The site considered here, on the small ribosomal subunit protein uS17 from Dehalogenimonas, mixes charged and aliphatic side chains across strands, loops and a helical stretch. An antibody Fv covering it has to shield nonpolar surface without leaving buried charges unpaired. All structures were computed rather than measured, and each effect on binding was a call based on how a model rated the interface.

Target: MEQKPQAKTMIGRVVSDKMMKTVIIEVEGSRQHPIYKKAYKVVKKYQVHDEAGAAHYGDIVEVAPSRPLSRTKHFRLLRVLTRGEVAESAELKEIT

Starting design: VH: EVQLQESGTELVKPGASVKISCKASGYISDYTDMHWVKQRPEQGLEWIGYIIPGYGYTKYNEKFKVKATLTADQSSSTAYMQLNSLTSEDSAVYFCKRPDEKNLGVEYWGQGTTLTVSS VL: DIELTQSPSSLSASLGGKVTITCKASQDVYKLLGWYQHKPGKGPRLLIHYAKFLSPGIPSRFRGSGSGRDYSFSISNLEGGDIATYYCLQDLFSSTFGGGTKLEIK

The predicted pose of the binder on its target:
Amino acid sequence: MEQKPQAKTMIGRVVSDKMMKTVIIEVEGSRQHPIYKKAYKVVKKYQVHDEAGAAHYGDIVEVAPSRPLSRTKHFRLLRVLTRGEVAESAELKEIT
Amino acid sequence: EVQLQESGTELVKPGASVKISCKASGYISDYTDMHWVKQRPEQGLEWIGYIIPGYGYTKYNEKFKVKATLTADQSSSTAYMQLNSLTSEDSAVYFCKRPDEKNLGVEYWGQGTTLTVSS
Amino acid sequence: DIELTQSPSSLSASLGGKVTITCKASQDVYKLLGWYQHKPGKGPRLLIHYAKFLSPGIPSRFRGSGSGRDYSFSISNLEGGDIATYYCLQDLFSSTFGGGTKLEIK
Repeated sequence: MEQKPQAKTMIGRVVSDKMMKTVIIEVEGSRQHPIYKKAYKVVKKYQVHDEAGAAHYGDIVEVAPSRPLSRTKHFRLLRVLTRGEVAESAELKEIT
Repeated sequence: EVQLQESGTELVKPGASVKISCKASGYISDYTDMHWVKQRPEQGLEWIGYIIPGYGYTKYNEKFKVKATLTADQSSSTAYMQLNSLTSEDSAVYFCKRPDEKNLGVEYWGQGTTLTVSS
Repeated sequence: DIELTQSPSSLSASLGGKVTITCKASQDVYKLLGWYQHKPGKGPRLLIHYAKFLSPGIPSRFRGSGSGRDYSFSISNLEGGDIATYYCLQDLFSSTFGGGTKLEIK
């Protein structure tokens, strides 16, 4: 199999898993001010195809661009990096 | 329950190629990542890359992008790593590993494949 | 590529003691960092995932902590079975092992 350039992937948190084979994720991005060089946060949502049904609410996931699977679904799930139960517990403890 | 069985130890000449296999027993999703790791006694562990068999998606450590090619055969639940243009620096133990799909912090590791490149 | 700087490269400690190993990433890895134990003749063993959570079957004398770029791992009440090399691994987009820490117990 010939090696191809890798598409840029994203890491985000699953914020909805209520649809069949589809999750919605939030991806935190960062933009740099062109003059002051200081980064600031932006948050975007994406619909992600989850063929195996592996991702659940609260999970941290990695996703990649794919051929459009519907009008709004242009990404696919690559990996679940941590489970929502673990991530939620960690975030609750560290928020205080 | 899930076990990863790697191909046997290999003794090969410089300049040759080798293909190491990693076969899963038990159920494991084709949509989980299968990783390869190089271990040399005094140089430690190096991550080579992963493949997601169901998509054929690969990601490589830049250091191994030319040296290694990852493939998979979904019908046999087997992942492969081909190493090309072998030199003595490629003599190592090579592990495959993959995470459990459901249980956090659980991973499955192959037994390791020892590759010896000698003139 | 994300670099991991693991310190120290080797440690010597007494039974029942405590050791601490650090791992510093070249950029924020969002707690996507694990700690592995590797003994000669065996495959690596995942001890800690997501910076601080114990893998199943790992005793609580192993601990992990950290966020951002700075991560820490400790073993308390050292036992002879803890003689091994320990590695951090970051798992943001690609993976990188730290350089390892060889632990000897006197």

Numbering runs sequentially along each chain. Binder residues are marked heavy-chain or light-chain, and their contact partners all belong to the target. The starting design served as the first working design.

## Candidate 1

With heavy-chain glycine 54 to tyrosine, light-chain lysine 31 to arginine and light-chain phenylalanine 53 to asparagine, predicted affinity rose sharply. The tyrosine grazed Glu51, where glycine had made no stable contact, and the arginine brushed Glu91 instead of Glu94. The asparagine kept Val86 but gave up Ala90, while light-chain His49 and Tyr50 also settled against Val86. Closer packing on the helix may have helped, though no replacement could be credited alone. All three were carried forward.

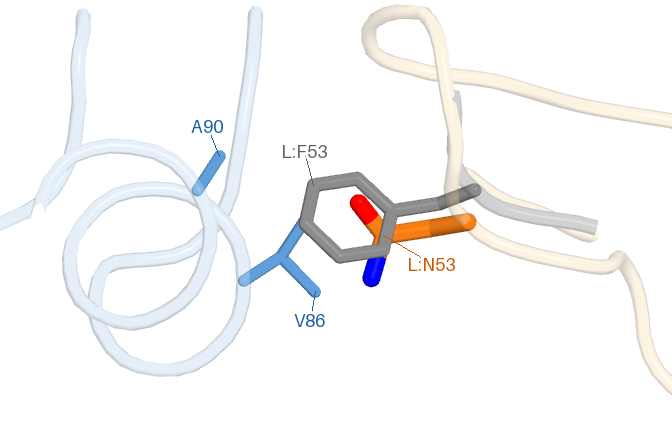
Light-chain phenylalanine 53 to asparagine near Val86 and Ala90, with the old side chain gray, the new one orange and target residues blue. Throughout, dashed lines are the polar contacts of just the one model drawn; the text goes by what most predictions agree on, which may be fewer bonds.

## Candidate 2

Heavy-chain aspartate 33 to threonine likely gave a far poorer binder than the working design. The aspartate had rested against Arg79, and the variant could not be placed reliably. Removing a negative charge beside that arginine was a plausible cause.

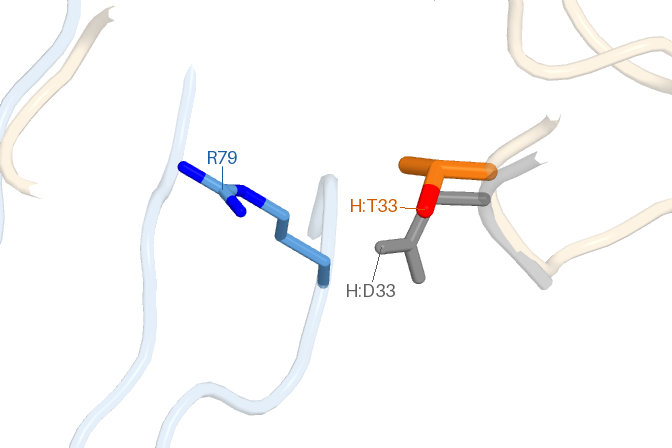
Heavy-chain aspartate 33 to threonine beside Arg79.

## Candidate 3

Heavy-chain tyrosine 55 to phenylalanine, light-chain arginine 31 to threonine and light-chain phenylalanine 93 to leucine were predicted to leave a much poorer binder. The original residues had contacted Arg76, Glu91 (marginally), and Ile11 and Arg79, respectively. No dependable pose emerged, so the loss could not be apportioned.

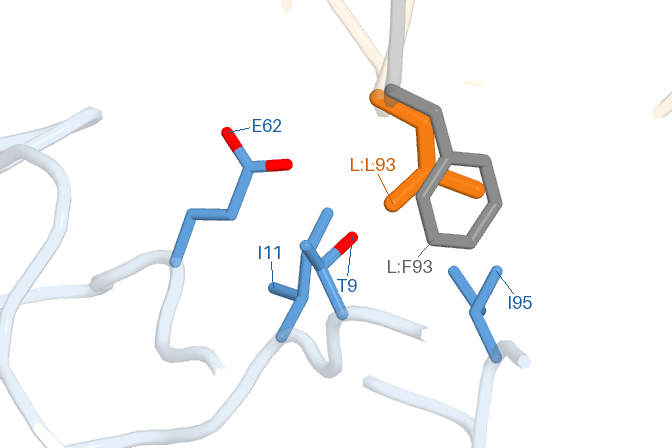
Light-chain phenylalanine 93 to leucine with Thr9, Ile11, Glu62 and Ile95.

## Candidate 4

The variant combining heavy-chain tyrosine 31 to lysine, light-chain arginine 31 to lysine and light-chain aspartate 91 to asparagine lost on predicted affinity. Ring packing against Glu51 and Ala52 gave way to glancing contacts with Ala52 and Leu78, and the light-chain lysine found no partner. The neutral asparagine could not keep the salt bridge to Arg79. Packing on Val86 and Ala90 also thinned, leaving several possible causes.

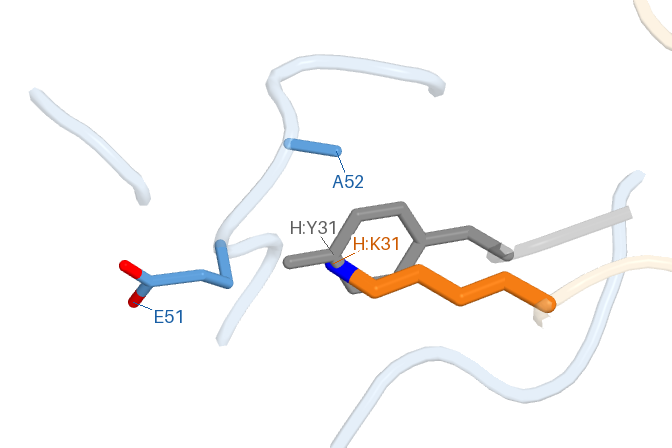
Heavy-chain tyrosine 31 to lysine near Glu51 and Ala52.

## Candidate 5

The modelled effect of light-chain phenylalanine 93 to glycine was to strengthen binding. Packing on Ile11 disappeared, but the backbone hydrogen bond to Arg79 survived, and heavy-chain Tyr60 and Lys65 gained contacts with Gln6. The ring was evidently dispensable, and removing it may have let the Fv seat better. The glycine joined the working design.

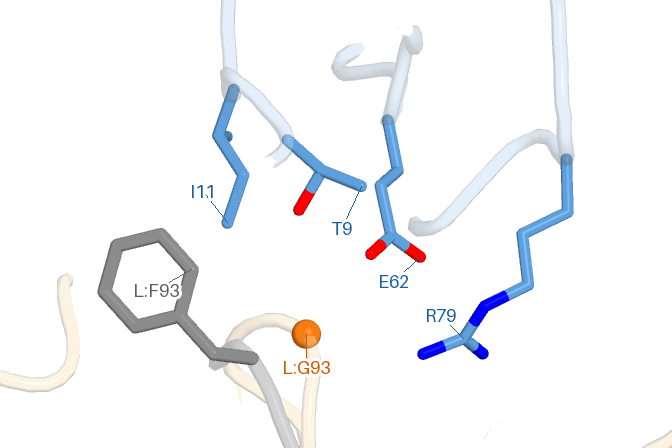
Light-chain phenylalanine 93 to glycine with Thr9, Ile11, Glu62 and Arg79.

## Candidate 6

For heavy-chain aspartate 33 to threonine, retested in this background, computed binding went down steeply. The aspartate had both packed against Arg79 and formed a salt bridge with it, which neutral threonine cannot do. Again the model found no credible arrangement.

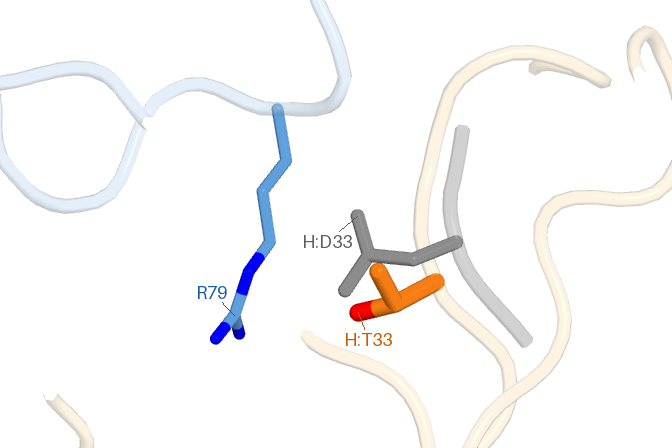
Heavy-chain aspartate 33 to threonine next to Arg79.

## Candidate 7

With heavy-chain glutamate 107 to aspartate, light-chain lysine 52 to serine and light-chain serine 94 to threonine, predicted affinity stayed about where it was. The first and last positions lacked lasting contacts before and after. The shorter serine merely loosened contact with Ala90, suggesting that the lysine contributed little. None was retained.

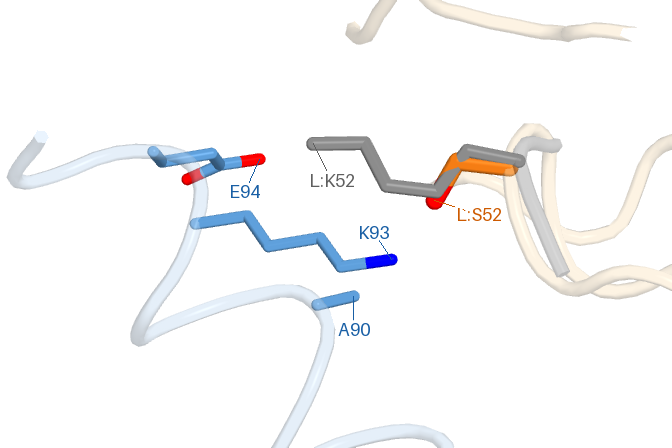
Light-chain lysine 52 to serine near Ala90, Lys93 and Glu94.

## Candidate 8

Heavy-chain tyrosine 50 to isoleucine likely made a poorer binder. Isoleucine still packed against Arg79 but had no hydroxyl to hydrogen-bond with Glu62. That loss apparently outweighed a hydrogen bond gained between heavy-chain Tyr55 and the Leu77 backbone.

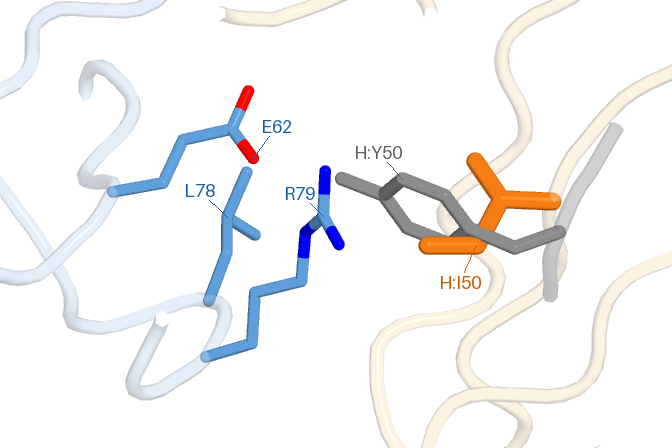
Heavy-chain tyrosine 50 to isoleucine with Glu62, Leu78 and Arg79.

## Candidate 9

Against the working design, heavy-chain aspartate 33 to threonine, heavy-chain glutamate 107 to aspartate and light-chain lysine 52 to serine were predicted to weaken binding. This time the threonine could be placed, touching Arg79 without a salt bridge. The new aspartate made no contact, and the serine left Ala90. Since these two had been tolerated in candidate 7, the missing ion pair was the likeliest cause.

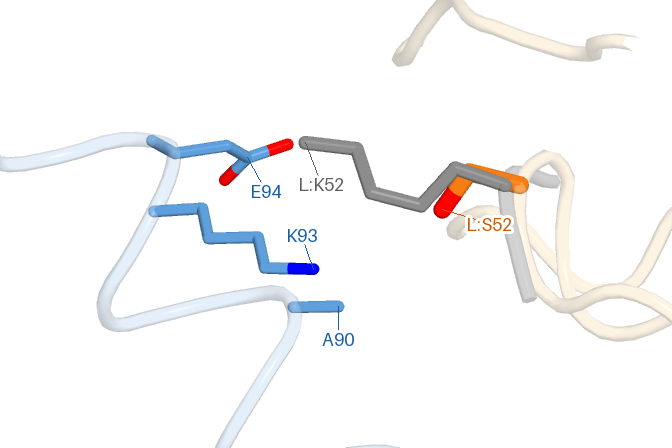
Light-chain lysine 52 to serine alongside Ala90, Lys93 and Glu94.

## Candidate 10

The heavy-chain isoleucine 28 to valine variant roughly tied on predicted affinity. Neither side chain engaged the target in this CDR-H1 position, and heavy-chain Lys65 slipped from Gln6 at no evident cost. The working design stayed unchanged.

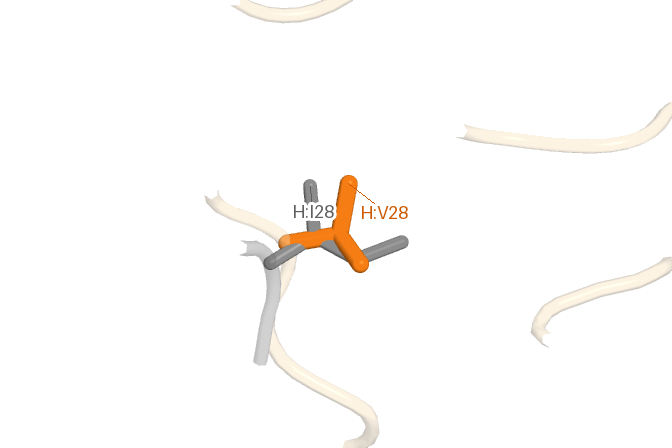
Heavy-chain isoleucine 28 to valine, with no target residue close enough to draw.

## Candidate 11

What light-chain leucine 32 to arginine did was greatly reduce modelled binding. The leucine had lain against Leu81, and the variant yielded no trustworthy pose. A long, charged side chain probably suited this nonpolar contact poorly.

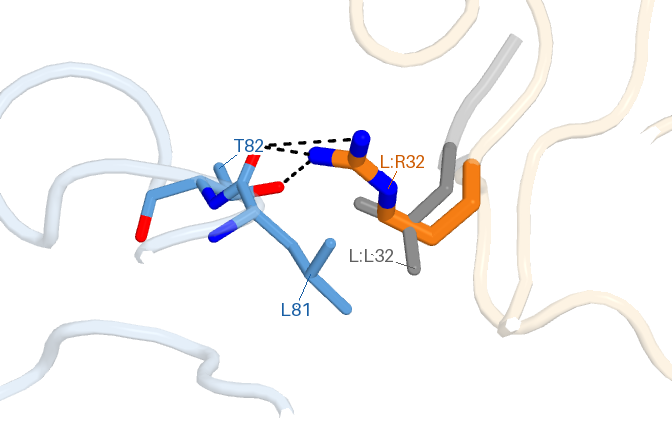
Light-chain leucine 32 to arginine near Leu81 and Thr82.

## Candidate 12

For heavy-chain tyrosine 57 to aspartate, light-chain tyrosine 50 to tryptophan and light-chain aspartate 91 to glutamate, computed binding dropped markedly. The first tyrosine had covered Leu78, the second had nestled among Ile60, Thr82, Val86, Ala87 and Ala90, and the aspartate had paired with Arg79. Charge beside a leucine or extra ring bulk could have been responsible, but no reliable pose was available to tell.

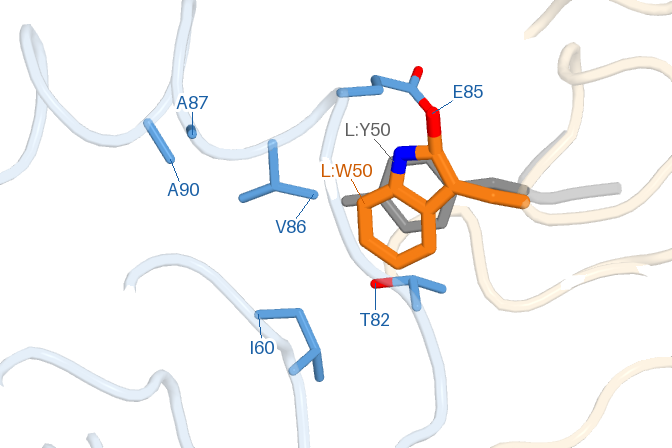
Light-chain tyrosine 50 to tryptophan with Ile60, Thr82, Glu85, Val86, Ala87 and Ala90.

## Candidate 13

With heavy-chain aspartate 33 to tyrosine, light-chain tyrosine 50 to methionine and light-chain leucine 92 to glutamine, predicted affinity fell sharply. The replacements removed a charge partner of Arg79 and the ring against the helix, and put a polar group where leucine had met Ile11. Any might have mattered, and the binder's placement remained uncertain.

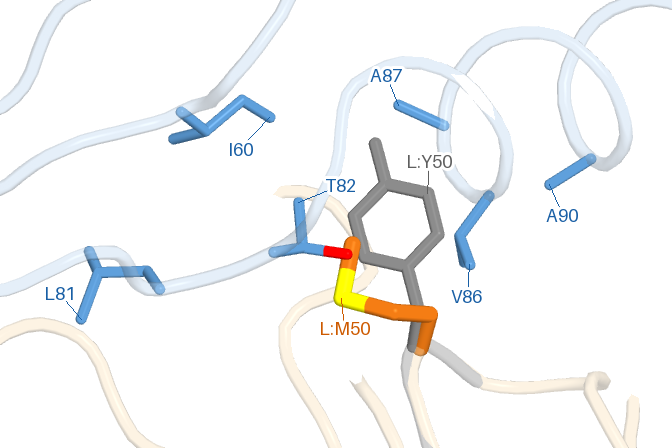
Light-chain tyrosine 50 to methionine, laid onto the earlier design's pose, with Ile60, Leu81, Thr82, Val86, Ala87 and Ala90.

## Candidate 14

Heavy-chain threonine 32 to tyrosine, heavy-chain asparagine 103 to aspartate and light-chain lysine 52 to serine likely gave a better binder. Neither heavy-chain position held a contact before or after, and the serine only skimmed Ala90. However, neighbouring heavy-chain Tyr31 exchanged Glu51 for packing on Ala54 and a hydrogen bond to the Leu78 backbone. The benefit may therefore have been indirect. All three entered the working design.

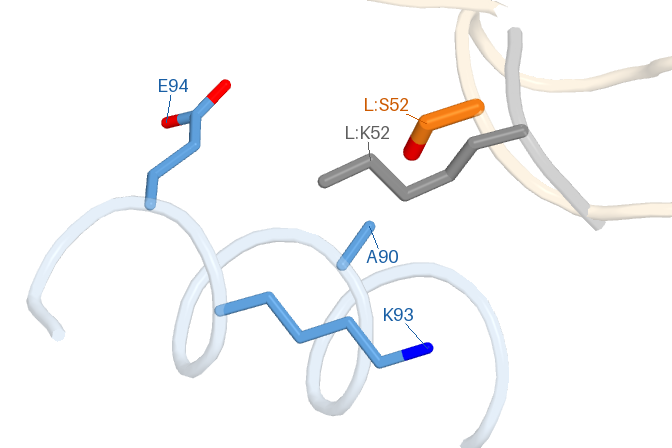
Light-chain lysine 52 to serine shown with Ala90, Lys93 and Glu94.

## Candidate 15

Heavy-chain leucine 104 to isoleucine was predicted to leave a far poorer binder. Leucine in this CDR-H3 position had spanned Val80, Leu81 and Thr82, whereas isoleucine reached only Val80. The salt bridge from light-chain Arg31 to Glu94 also vanished. The isomers are similarly hydrophobic, so branching nearer the backbone probably spoiled the fit.

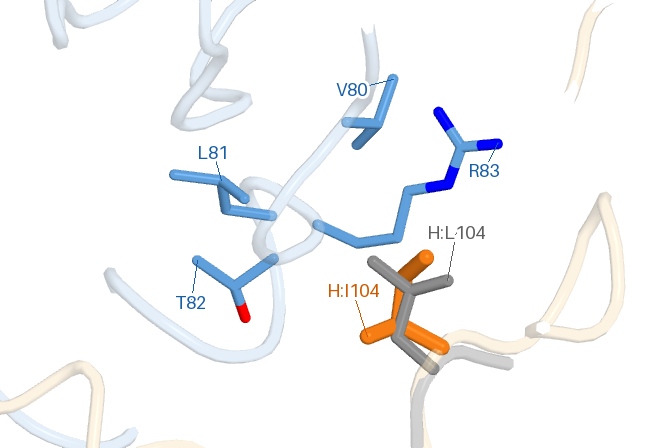
Heavy-chain leucine 104 to isoleucine with Val80, Leu81, Thr82 and Arg83.

## Candidate 16

The variant with heavy-chain tyrosine 54 to methionine, light-chain arginine 31 to threonine and light-chain tyrosine 50 to glutamine lost heavily on predicted affinity. Methionine only grazed Glu51, and threonine forfeited the Glu94 salt bridge. Glutamine kept Thr82 but lost Ile60, Ala87, Ala90 and the hydrogen bond to Glu91. Light-chain His49 and Asn53 also left Val86, suggesting a broadly weakened hold on the helix.

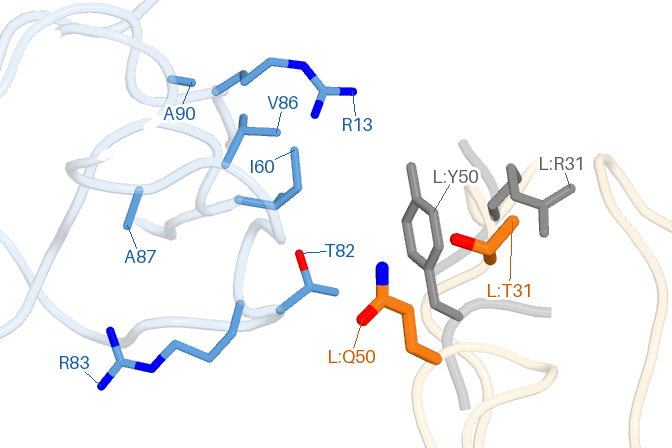
Light-chain tyrosine 50 to glutamine and arginine 31 to threonine with Arg13, Ile60, Thr82, Arg83, Val86, Ala87 and Ala90.

## Candidate 17

Together, heavy-chain tyrosine 55 to serine, light-chain aspartate 91 to glutamate and light-chain glycine 93 to methionine greatly reduced modelled binding. Serine lost faint contacts with Glu51, Arg76 and Leu77. Glutamate preserved the Arg79 salt bridge, but methionine lacked the backbone hydrogen bond to that residue. Keeping the charge was thus insufficient, perhaps because the CDR-L3 geometry had shifted.

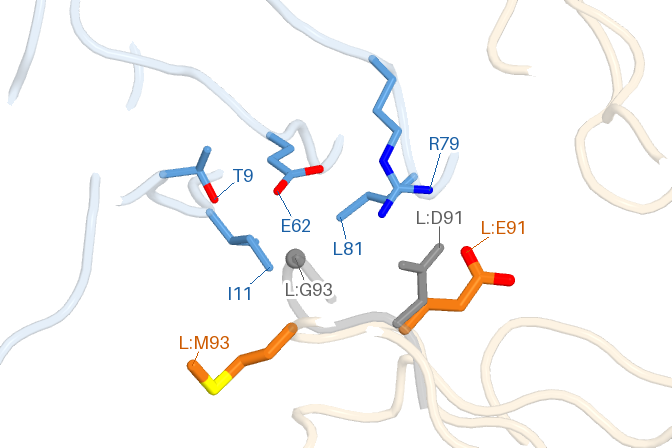
Light-chain aspartate 91 to glutamate and glycine 93 to methionine with Thr9, Ile11, Glu62, Arg79 and Leu81.

## Candidate 18

For light-chain tyrosine 50 to phenylalanine, aspartate 91 to histidine and glycine 93 to asparagine, computed binding went down. Phenylalanine maintained the ring packing but could not hydrogen-bond to Glu91. Histidine traded the Arg79 salt bridge for a backbone hydrogen bond and packing on Leu81, while asparagine lost glycine's bond to Arg79. The polar losses seemingly outweighed the new contacts.

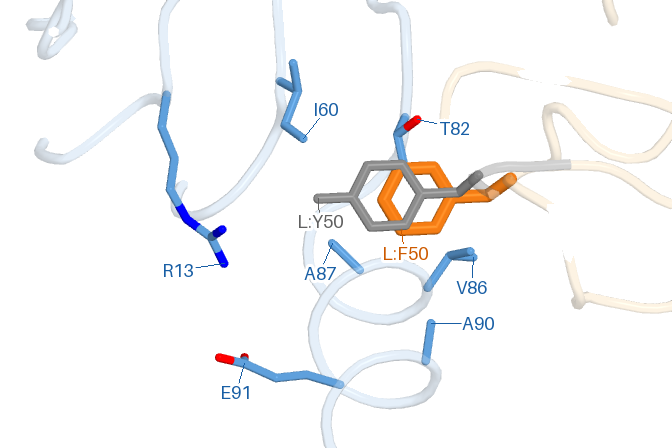
Light-chain tyrosine 50 to phenylalanine with Arg13, Ile60, Thr82, Val86, Ala87, Ala90 and Glu91.

## Final design and site preferences

Candidate 14 was the best overall and was predicted to bind far better than the start, with moderate confidence in its interface. It carried heavy-chain Tyr32, Tyr54 and Asp103, and light-chain Arg31, Ser52, Asn53 and Gly93.

Final design: VH: EVQLQESGTELVKPGASVKISCKASGYISDYYDMHWVKQRPEQGLEWIGYIIPYYGYTKYNEKFKVKATLTADQSSSTAYMQLNSLTSEDSAVYFCKRPDEKDLGVEYWGQGTTLTVSS VL: DIELTQSPSSLSASLGGKVTITCKASQDVYRLLGWYQHKPGKGPRLLIHYASNLSPGIPSRFRGSGSGRDYSFSISNLEGGDIATYYCLQDLGSSTFGGGTKLEIK

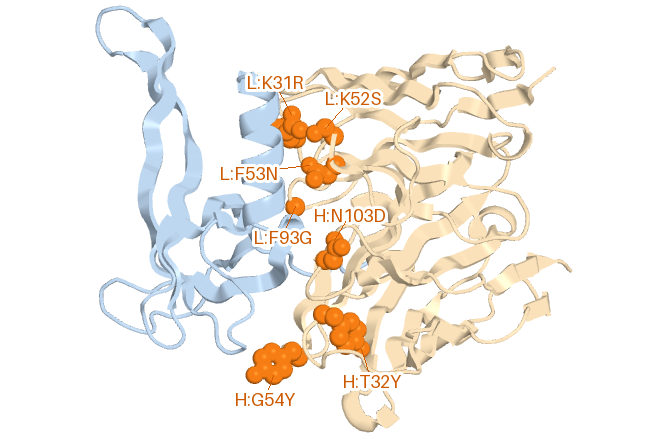
The final complex, with the target pale blue, the binder pale orange and side chains differing from the start as orange spheres.

The predictions favored acidic partners for the target's Arg79, most clearly heavy-chain Asp33 and, from combined replacements only, light-chain Asp91. Light-chain Gly93 supplied a backbone hydrogen bond there and was preferred to phenylalanine. The target's Glu62 was better served by the hydroxyl of heavy-chain Tyr50 than by isoleucine, and also paired with heavy-chain Lys59.

Around the target's Leu81, the models favored leucine at heavy-chain 104 and light-chain 32. With less direct evidence, they supported light-chain Tyr50 between Ile60 and the helix, light-chain Arg31 opposite Glu94, and heavy-chain Tyr31 and Tyr57 near Leu78.

The predictions argued against neutralizing the partners of Arg79, introducing charge beside Leu81, or treating leucine and isoleucine as interchangeable where packing was close.